Shaping a minibinder against L-2,4-diaminobutyric acid acetyltransferase

A tryptophan on a strand of the target offers its broad indole ring to a binder, among tyrosines, a phenylalanine and a leucine, with polar loops nearby. The target is L-2,4-diaminobutyric acid acetyltransferase from an unclassified Moorena, possibly one domain of it, and the binder is a 69-residue helical miniprotein. Every structure and outcome described here is computed, and none is measured in an assay.

Target sequence: MKADSIITYRHPRLEDGLEVYHLIKKCPPLDVNSQYYYYLICSDFKNTCVVAEYEQKIIGFISGYLKPENSKCLFIWQVAVAEKARGRKVATNMLKWLTKQPNFSDIQSLETTISPANKLSQNLFMGFAEENKANCQTNSFLDVYHFDTESHAPEILYKIFPLKLNKN

Starting binder: MEKFSKKALIILQSIIEAAAQGKNVGALKSPKEAEEFLDKLIKIAEKEGDEKALEILKKLKKRLFGKDV

Computed backbone of the complex, before any changes:
């Protein structure tokens, strides 16, 4: 990939669903859902999601939603970056782009779950907290025994607060 | 074909329940939008042959939107 500012960021749209699905499939150990699920996320949830594009190809995706019990909290669901685009701050720039959108002026916190083995994601969100002068609190979120018949790697809940996004 | 992950089902149910109660949860801003979104999820479960998700989602629809008064 070229090193210049050719990478662009935008909210997804319905038509991105299939390409996002294929990107997620190439990013183990992310959970892979039905390709139709990604069409819905890219349409109905578009305003809390972002894609990164390079030469008209999607090379990055973040999905998120506002927590039902606390609509001032943005939960980051999945973060995916194409292998060829790693090491170029794509995930950092997607997160910055998304959290600077006008509809997040009332957001007070960000949460996500990260596997202990996923140092890249840990560094991403810890760096986000530091840049925003926010606390980064961790708690055990998922235990393998919480998933009845499935074996899941444990995940750590990261809570980043307080946030004051869109400072004008 | 990929079925719904357990995590996705838990999250989506929570979002739909809140919107069905009239909360604005960003993506779904009304009970009407919650029902429409739930119908889309049911169609996905049917298309993928995801019987576990289909049972859960149909039960949710009846509980939240199926009353006849």
């Amino acid at each position: 990939m070229k090193a210049d500012s050719i990478i662009t960021y935008r909210h997804p749209r319905l038509e991105d669903g299939l390409e996002v699905y294929h990107l997620i499939k190439k990013c183990p150990p992310l959970d892979v859902n039905s390709q139709y699920y990604y069409y819905l996320i890219c349409s109905d949830f578009k305003n809390t999601c972002v894609v990164a594009e390079y030469e008209q190809k999607i090379i990055g995706f973040i999905s998120g939603y506002l927590k039902p019990e606390n609509s001032k909290c943005l939960f980051i669901w999945q973060v995916a970056v194409a292998e060829k685009a790693r090491g170029r701050k794509v995930a950092t720039n997607m997160l910055k782009w998304l959290t600077k959108q006008p509809n997040f002026s009332d957001i007070q916190s960000l949460e996500t779950t990260i596997s202990p083995a996923n140092k890249l994601s840990q560094n991403l969100f810890m760096g986000f907290a530091e840049e925003n002068k926010a606390n980064c609190q961790t708690n055990s979120f998922l235990d393998v025994y919480h998933f009845d018949t499935e074996s899941h790697a444990p995940e750590i809940l990261y809570k980043i607060f307080p946030l004051k996004l869109n400072k004008n | 074909m990929e079925k719904f992950s357990k995590k996705a089902l838990i999250i989506l149910q929570s979002i739909i329940e809140a919107a069905a109660q009239g909360k604005n949860v960003g993506a779904l801003k009304s009970p009407k939008e919650a029902e429409e979104f739930l119908d889309k999820l049911i169609k996905i479960a049917e298309k993928e042959g995801d019987e576990k998700a289909l049972e859960i989602l149909k039960k949710l629809k009846k509980r939240l939107f199926g009353k006849d008064v």

The tryptophan is Trp77. At the start, the binder's first helix lays Ile11, Leu12 and Ile15 across a target surface formed by this residue, Tyr37, Phe45, Tyr65 and Pro68. The binder's second helix meets target Tyr36, Leu40, Asp44 and Phe45, and its N-terminal loop runs beside target Asp31 to Asn33. Each mutant carries one or more changes to the binder and is compared with the incumbent, the best design up to that point.

The mutant A8S is superior by the score and becomes the incumbent. In the first helix, Ala8 only packs against target Tyr37, whereas serine keeps that contact and adds a hydrogen bond to target Asn33. Binder Glu2 loses its packing on Asn33, but the new bond, made with little added bulk, probably outweighs this.

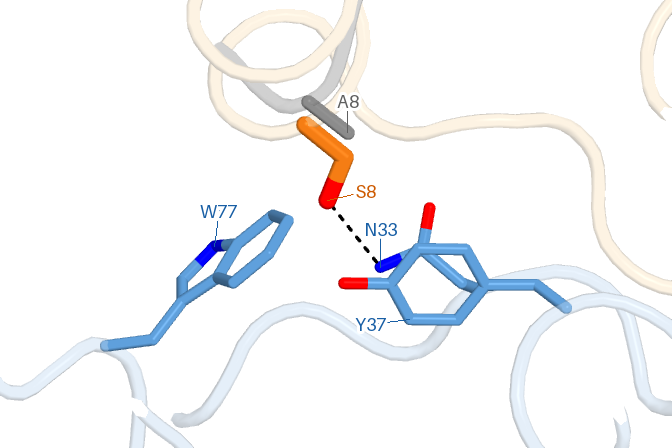
A8S beside target Asn33, Tyr37 and Trp77, with the old side chain in gray, the new one in orange and target residues in blue. These views use one predicted model apiece and draw its polar contacts as dashes; a bond that most other predictions lack is treated as absent in the text.

F4E/S8D/I11A/E48L brings a large predicted loss, and no reliable binding mode emerges. In the incumbent, Phe4 and Ser8 rest on target Tyr37, Ile11 on target Tyr65 and Trp77, and Glu48 hydrogen bonds to target Ser34. Placing carboxylates beside an aromatic ring, trimming a central side chain and removing a polar partner could each contribute.

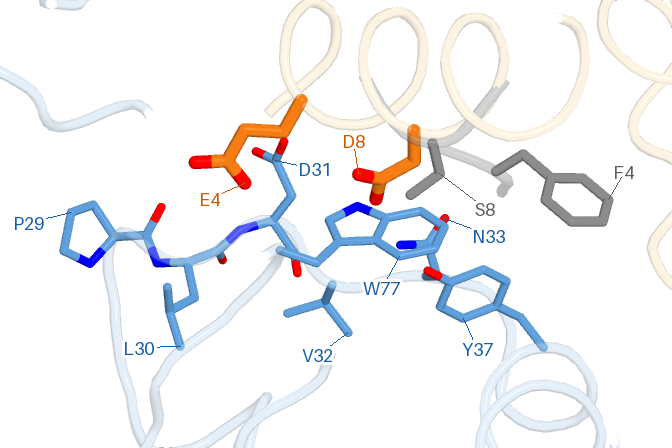
S8D and F4E, laid onto the earlier design's pose, near target Asn33, Tyr37 and Trp77.

With E2K/K6F/E48L the design is far inferior by the score, and its position on the target becomes uncertain. The incumbent's Glu2 hydrogen bonds to target Tyr21, Lys6 pairs with target Asp148, and Glu48 bonds to target Ser34. None of the replacements can reproduce these interactions, although their separate costs are unknown.

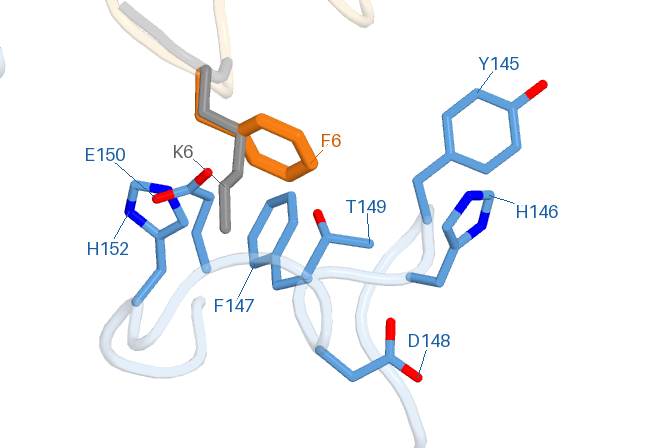
K6F near target Tyr145, Phe147, Asp148 and Glu150.

I10T gives a predicted loss. Ile10, in the first helix, packs against target Tyr145, while the smaller, more polar threonine finds no lasting partner. The lost nonpolar contact is a likely cause, and threonine is also less suited to a helix.

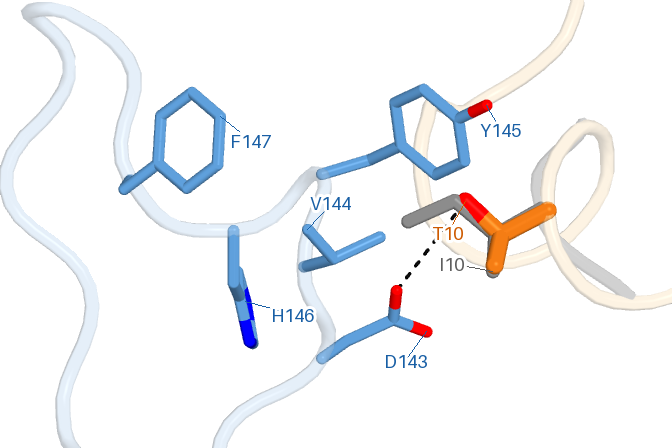
I10T beside the target segment from Asp143 to Phe147.

S8V proves far inferior by the score. Valine still meets target Tyr37 but cannot hydrogen bond to target Asn33, and the bond from binder Glu48 to target Ser34 also disappears. Since alanine lacks a hydroxyl too, the size of the loss suggests a further cost, perhaps a branched side chain crowding a tight space.

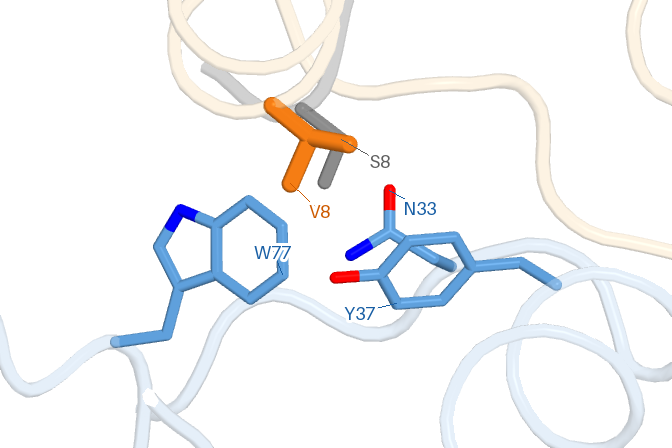
S8V with target Asn33, Tyr37 and Trp77.

For K6E/Q13L/N24D the result is a predicted gain, and all three changes are carried forward. Glu6 gives up the lysine's salt bridge to target Asp148 and only grazes that residue and Glu150. Binder position 13 still has no regular partner, and loop position 24 still just brushes target Ser71. The contacts do not explain the gain, but the salt bridge is evidently dispensable here.

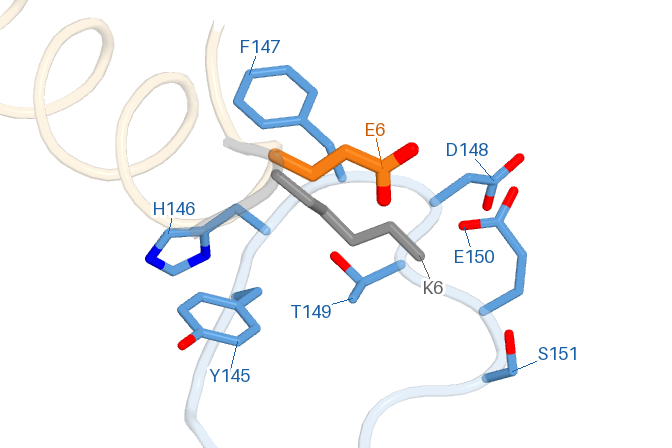
K6E near target Phe147, Asp148 and Glu150.

S5T/Q21N/L28F/E48D is superior by the score and takes over as incumbent. Thr5 keeps the serine's backbone hydrogen bond to target Asn33 and trades packing on target Asp31 for packing and a further bond to Asn33. Phe28, in the loop after the first helix, reaches target Phe45, which leucine does not. Asp48 retains the bond to target Ser34 while giving up packing there and on Tyr36, and Asn21 stays out of contact. Binder Lys3 also gains a backbone-to-backbone bond with target Ser34. A better-secured N-terminal loop and the new aromatic contact may both help.

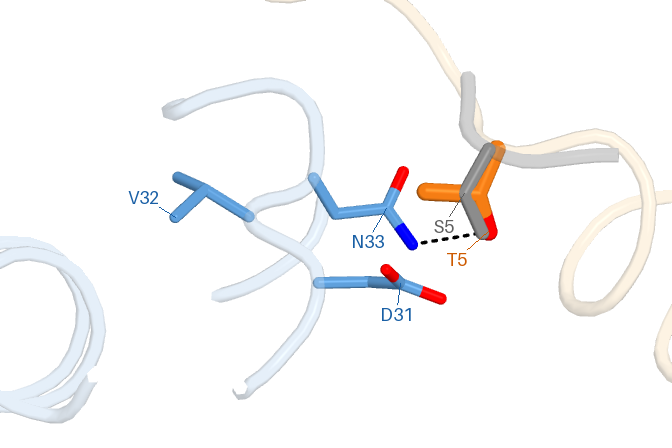
S5T beside target Asp31, Val32 and Asn33.

A large predicted loss follows D24M/F37M/L41A, for which no dependable pose is found. The incumbent's Asp24 and Leu41 make only glancing contacts, but its Phe37, in the second helix, covers target Leu40, Asp44 and Phe45. Flexible methionine may fill that space poorly, and removing the leucine may loosen the binder's own core.

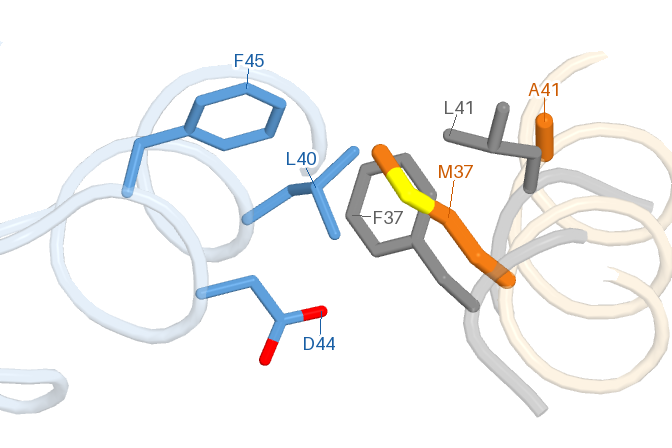
F37M and L41A facing target Leu40, Asp44 and Phe45.

I11V/I15A/F37M/K40N ranks as far inferior by the score and cannot be placed with confidence. It shortens Ile11, which lies on target Tyr65 and Trp77, and Ile15, which lies on target Phe45, Tyr65 and Pro68. It also removes the ring of binder Phe37 and the charge that pairs binder Lys40 with target Asp44. Both helices presumably lose their fit at once.

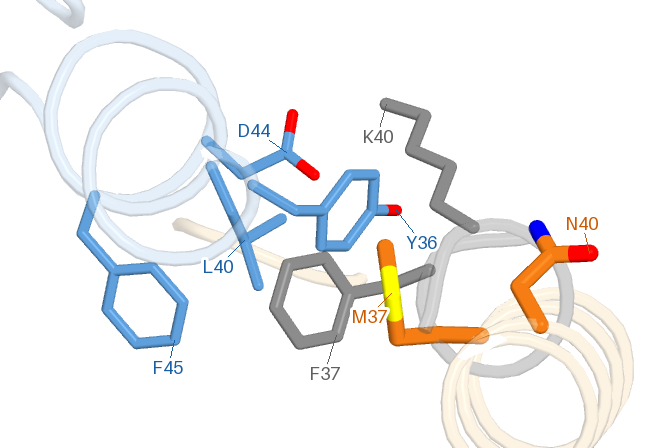
F37M and K40N near target Tyr36, Leu40, Asp44 and Phe45.

The outcome of I10M/A18G/A27Q/F28A is a predicted loss. Met10 reaches target Tyr145 and Phe147, where this incumbent's Ile10 has no stable contact, and Gln27 keeps the alanine's contact with target Phe45. However, Ala28 no longer reaches Phe45, and Gly18 nearly lets go of target Pro68. Binder Ile15 also leaves Pro68, and binder Lys40 leaves target Leu40. The added packing at the edge apparently does not repay these losses.

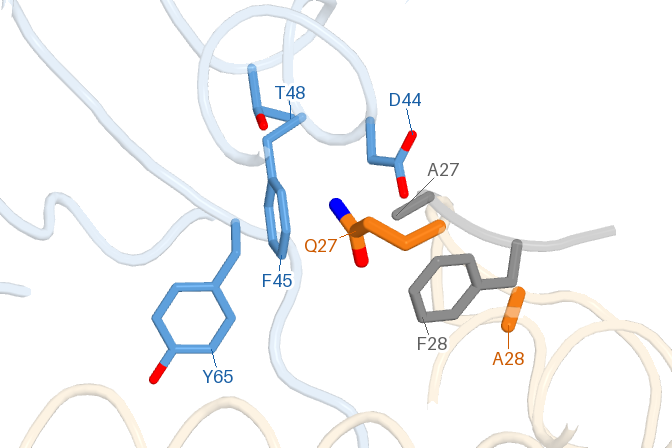
A27Q and F28A near target Asp44, Phe45, Thr48 and Tyr65.

E6K/S8A/S14D/F28L is inferior by the score. Lys6 picks up packing on target Phe147, and Asp14, like the serine before it, scarcely meets target Pro68. Ala8 stays on target Tyr37 but loses the bond to Asn33, and Leu28 falls short of target Phe45. The result agrees with the earlier preference for serine at position 8, without isolating it.

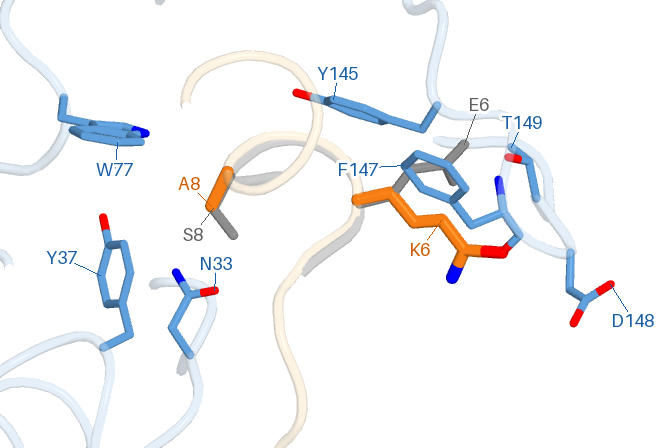
S8A and E6K with target Asn33, Tyr37, Phe147 and Asp148.

K59E leaves the design essentially level by the score, and the incumbent stays. This position lies in the third helix, where neither lysine nor glutamate holds any contact with the target, so indifference to the charge reversal is reasonable.

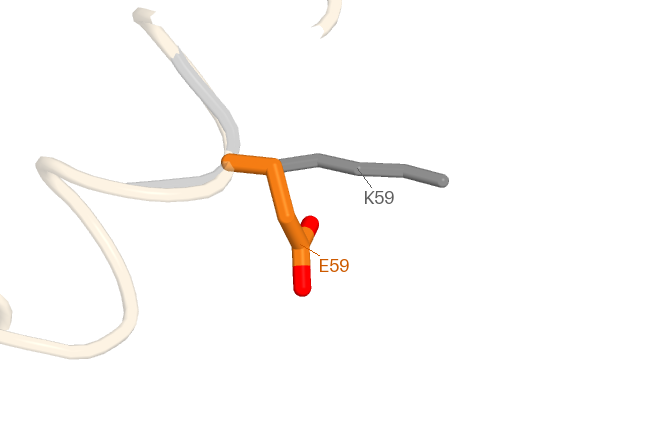
K59E, with no target residue close enough to be drawn.

E2Y/E6P/K7A/I44L produces a large predicted loss, with no trustworthy docked structure. In the incumbent, Glu2 bonds to target Tyr21, Lys7 bonds to target Thr113 and pairs with Glu155, and Ile44 packs on target Tyr36 and Leu40. Alanine can make neither of the lysine's interactions, and proline may distort the start of the first helix even though Glu6 has no fixed partner.

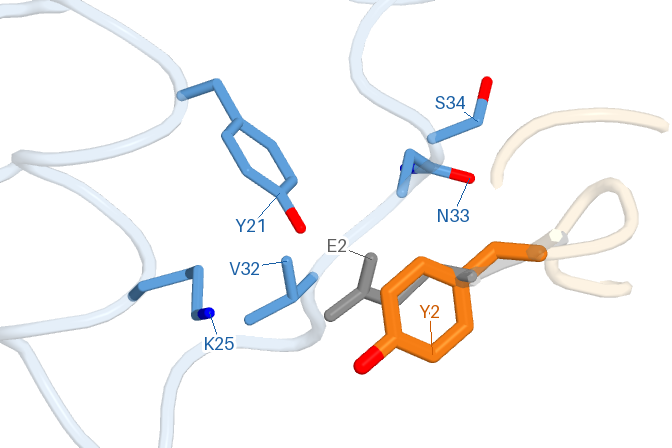
E2Y near target Tyr21, Lys25, Val32 and Asn33.

By the score, E2P/I10A/A27F/I44V is far inferior. Pro2 packs on target Tyr21 and Val32 but lacks the glutamate's hydrogen bond to Tyr21. Phe27 takes over the alanine's contact with target Phe45 as binder Phe28 loses its own, and Val44 keeps target Tyr36 but not Leu40. Binder Ala10 gains target Tyr145 and Phe147, and binder Leu13 gains Phe147. Again, extra packing on that edge fails to rescue a mutant, possibly because the lost bond or the bulk at position 27 costs more.

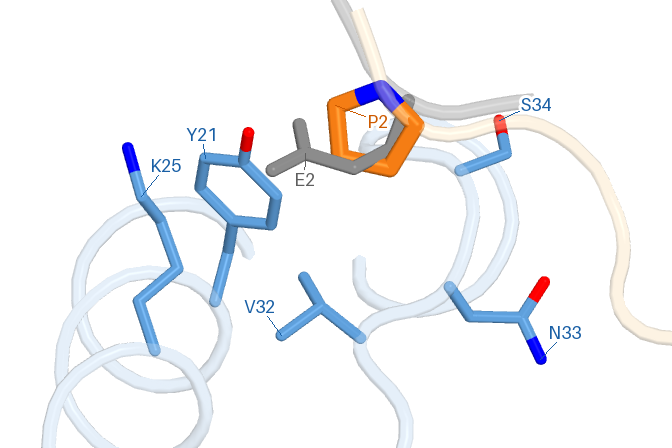
E2P near target Tyr21, Lys25, Val32 and Ser34.

L12Y/S14G/D24E/F37R incurs a large predicted loss. Leu12 lies on target Tyr37, Phe45 and Trp77; tyrosine leaves the tryptophan and extends to target Leu40 and Asp44, hydrogen bonding to the latter. Binder Arg37 gives up target Phe45 and forms a salt bridge with Asp44, while binder Lys40 loses its own. Binder Ala27 shifts from Phe45 to Asp44, binder Phe28 loses Phe45, and Gly14 and Glu24 drop their faint contacts. New polar links to the aspartate seem a poor exchange for covering the aromatic rings.

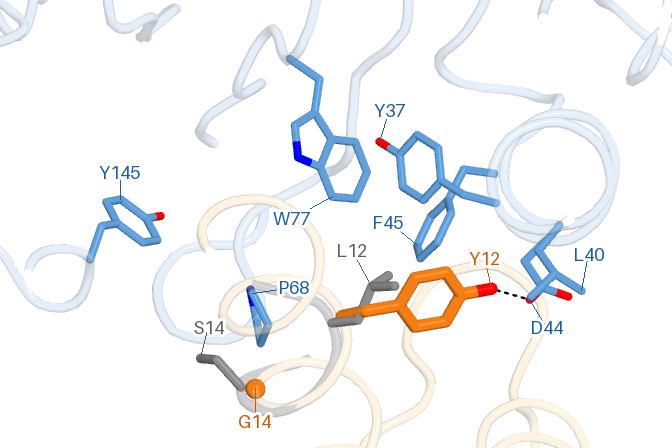
L12Y and S14G with target Tyr37, Asp44, Phe45, Pro68 and Trp77.

The mutant L12D/F28L/L41A/K47R is far inferior by the score and settles into no convincing pose. It removes the ring of Phe28 from target Phe45, shortens Leu41 and alters Lys47, which packs on target Tyr36. The strongest suspect is Asp12, which would put a charge among target Tyr37, Phe45 and Trp77, where burial is likely to be costly.

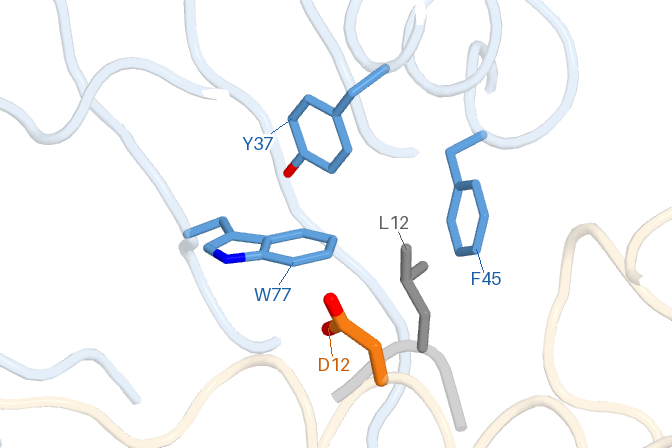
L12D, laid onto the earlier design's pose, among target Tyr37, Phe45 and Trp77.

From T5L/I11M/S14Y comes a large predicted loss, and the binding mode is left unresolved. Leucine lacks the hydroxyl that Thr5 offers target Asn33, and methionine changes the shape that Ile11 presents to target Tyr65 and Trp77. Tyrosine adds considerable bulk where Ser14 only skims target Pro68. Any of these could upset the fit.

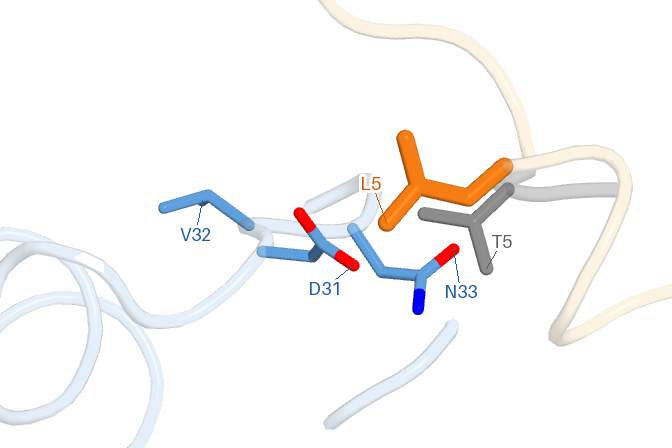
T5L beside target Asp31, Val32 and Asn33.

A27V/K32E/I44V/K59E yields a predicted gain and becomes the incumbent. Val27 packs on target Phe45 as alanine does, Val44 here keeps both target Tyr36 and Leu40, and binder Phe28 loses its contact with Phe45. Neither position 32 nor position 59 engages the target, before or after. The contacts offer no clear explanation, though valine may cover Phe45 more fully than alanine, or the more negative charge may help.

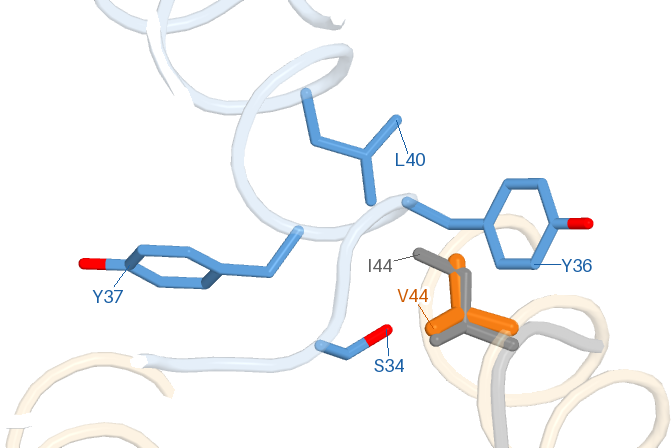
I44V near target Ser34, Tyr36, Tyr37 and Leu40.

D24S is inferior by the score. Aspartate and serine alike make only marginal contact with target Ser71, so the interface does not account for the difference. An effect on the binder's loop conformation or charge is possible.

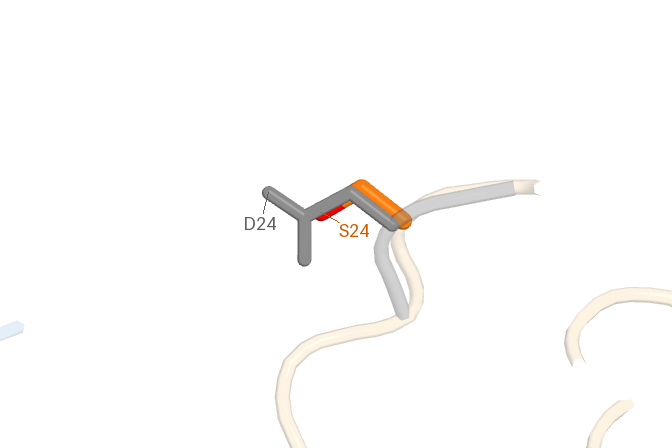
D24S, with no target residue close enough to be drawn.

The best design overall therefore carries S5T/K6E/A8S/Q13L/Q21N/N24D/A27V/L28F/K32E/I44V/E48D/K59E. It is far superior to the start by the score, and its interface is predicted with confidence.

Final binder: MEKFTEKSLIILLSIIEAAANGKDVGVFKSPEEAEEFLDKLIKVAEKDGDEKALEILKELKKRLFGKDV

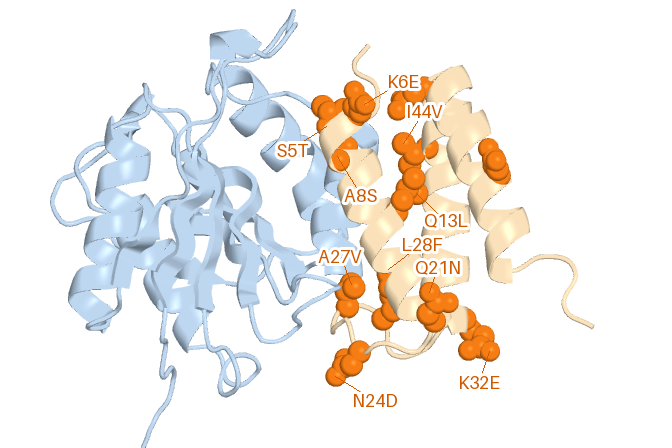
The whole final complex, with the target in pale blue, the binder in pale orange and side chains that differ from the start as orange spheres.

The predictions favor a binder that covers target Trp77, Tyr37, Phe45, Tyr65 and Pro68 with medium-sized aliphatic side chains, here Ile11, Leu12 and Ile15, supported by Phe4, Ala18, Val25 and Val27. Along the second helix they favor Phe37 over target Leu40 and Phe45, with valine or isoleucine at position 44 against target Tyr36 and Leu40. Most of this evidence comes from combined changes, so it describes the surface better than any one residue.

Around this center, the favored side chains are polar and closely fitted. The clearest case is Ser8, small enough to lie against target Tyr37 while bonding to Asn33, which binder Thr5 also engages. Binder Glu2 meets target Tyr21 and Lys25, Lys7 meets target Thr113 and Glu155, Lys40 pairs with target Asp44, and Asp48 and the backbone of Lys3 bond to target Ser34. Single changes also favor isoleucine over threonine at binder position 10, and aspartate over serine at 24. The predictions argue against branching at position 8, against charged, polar or much smaller residues over the aromatic surface, and against giving up central contacts for peripheral packing near target Tyr145 and Phe147.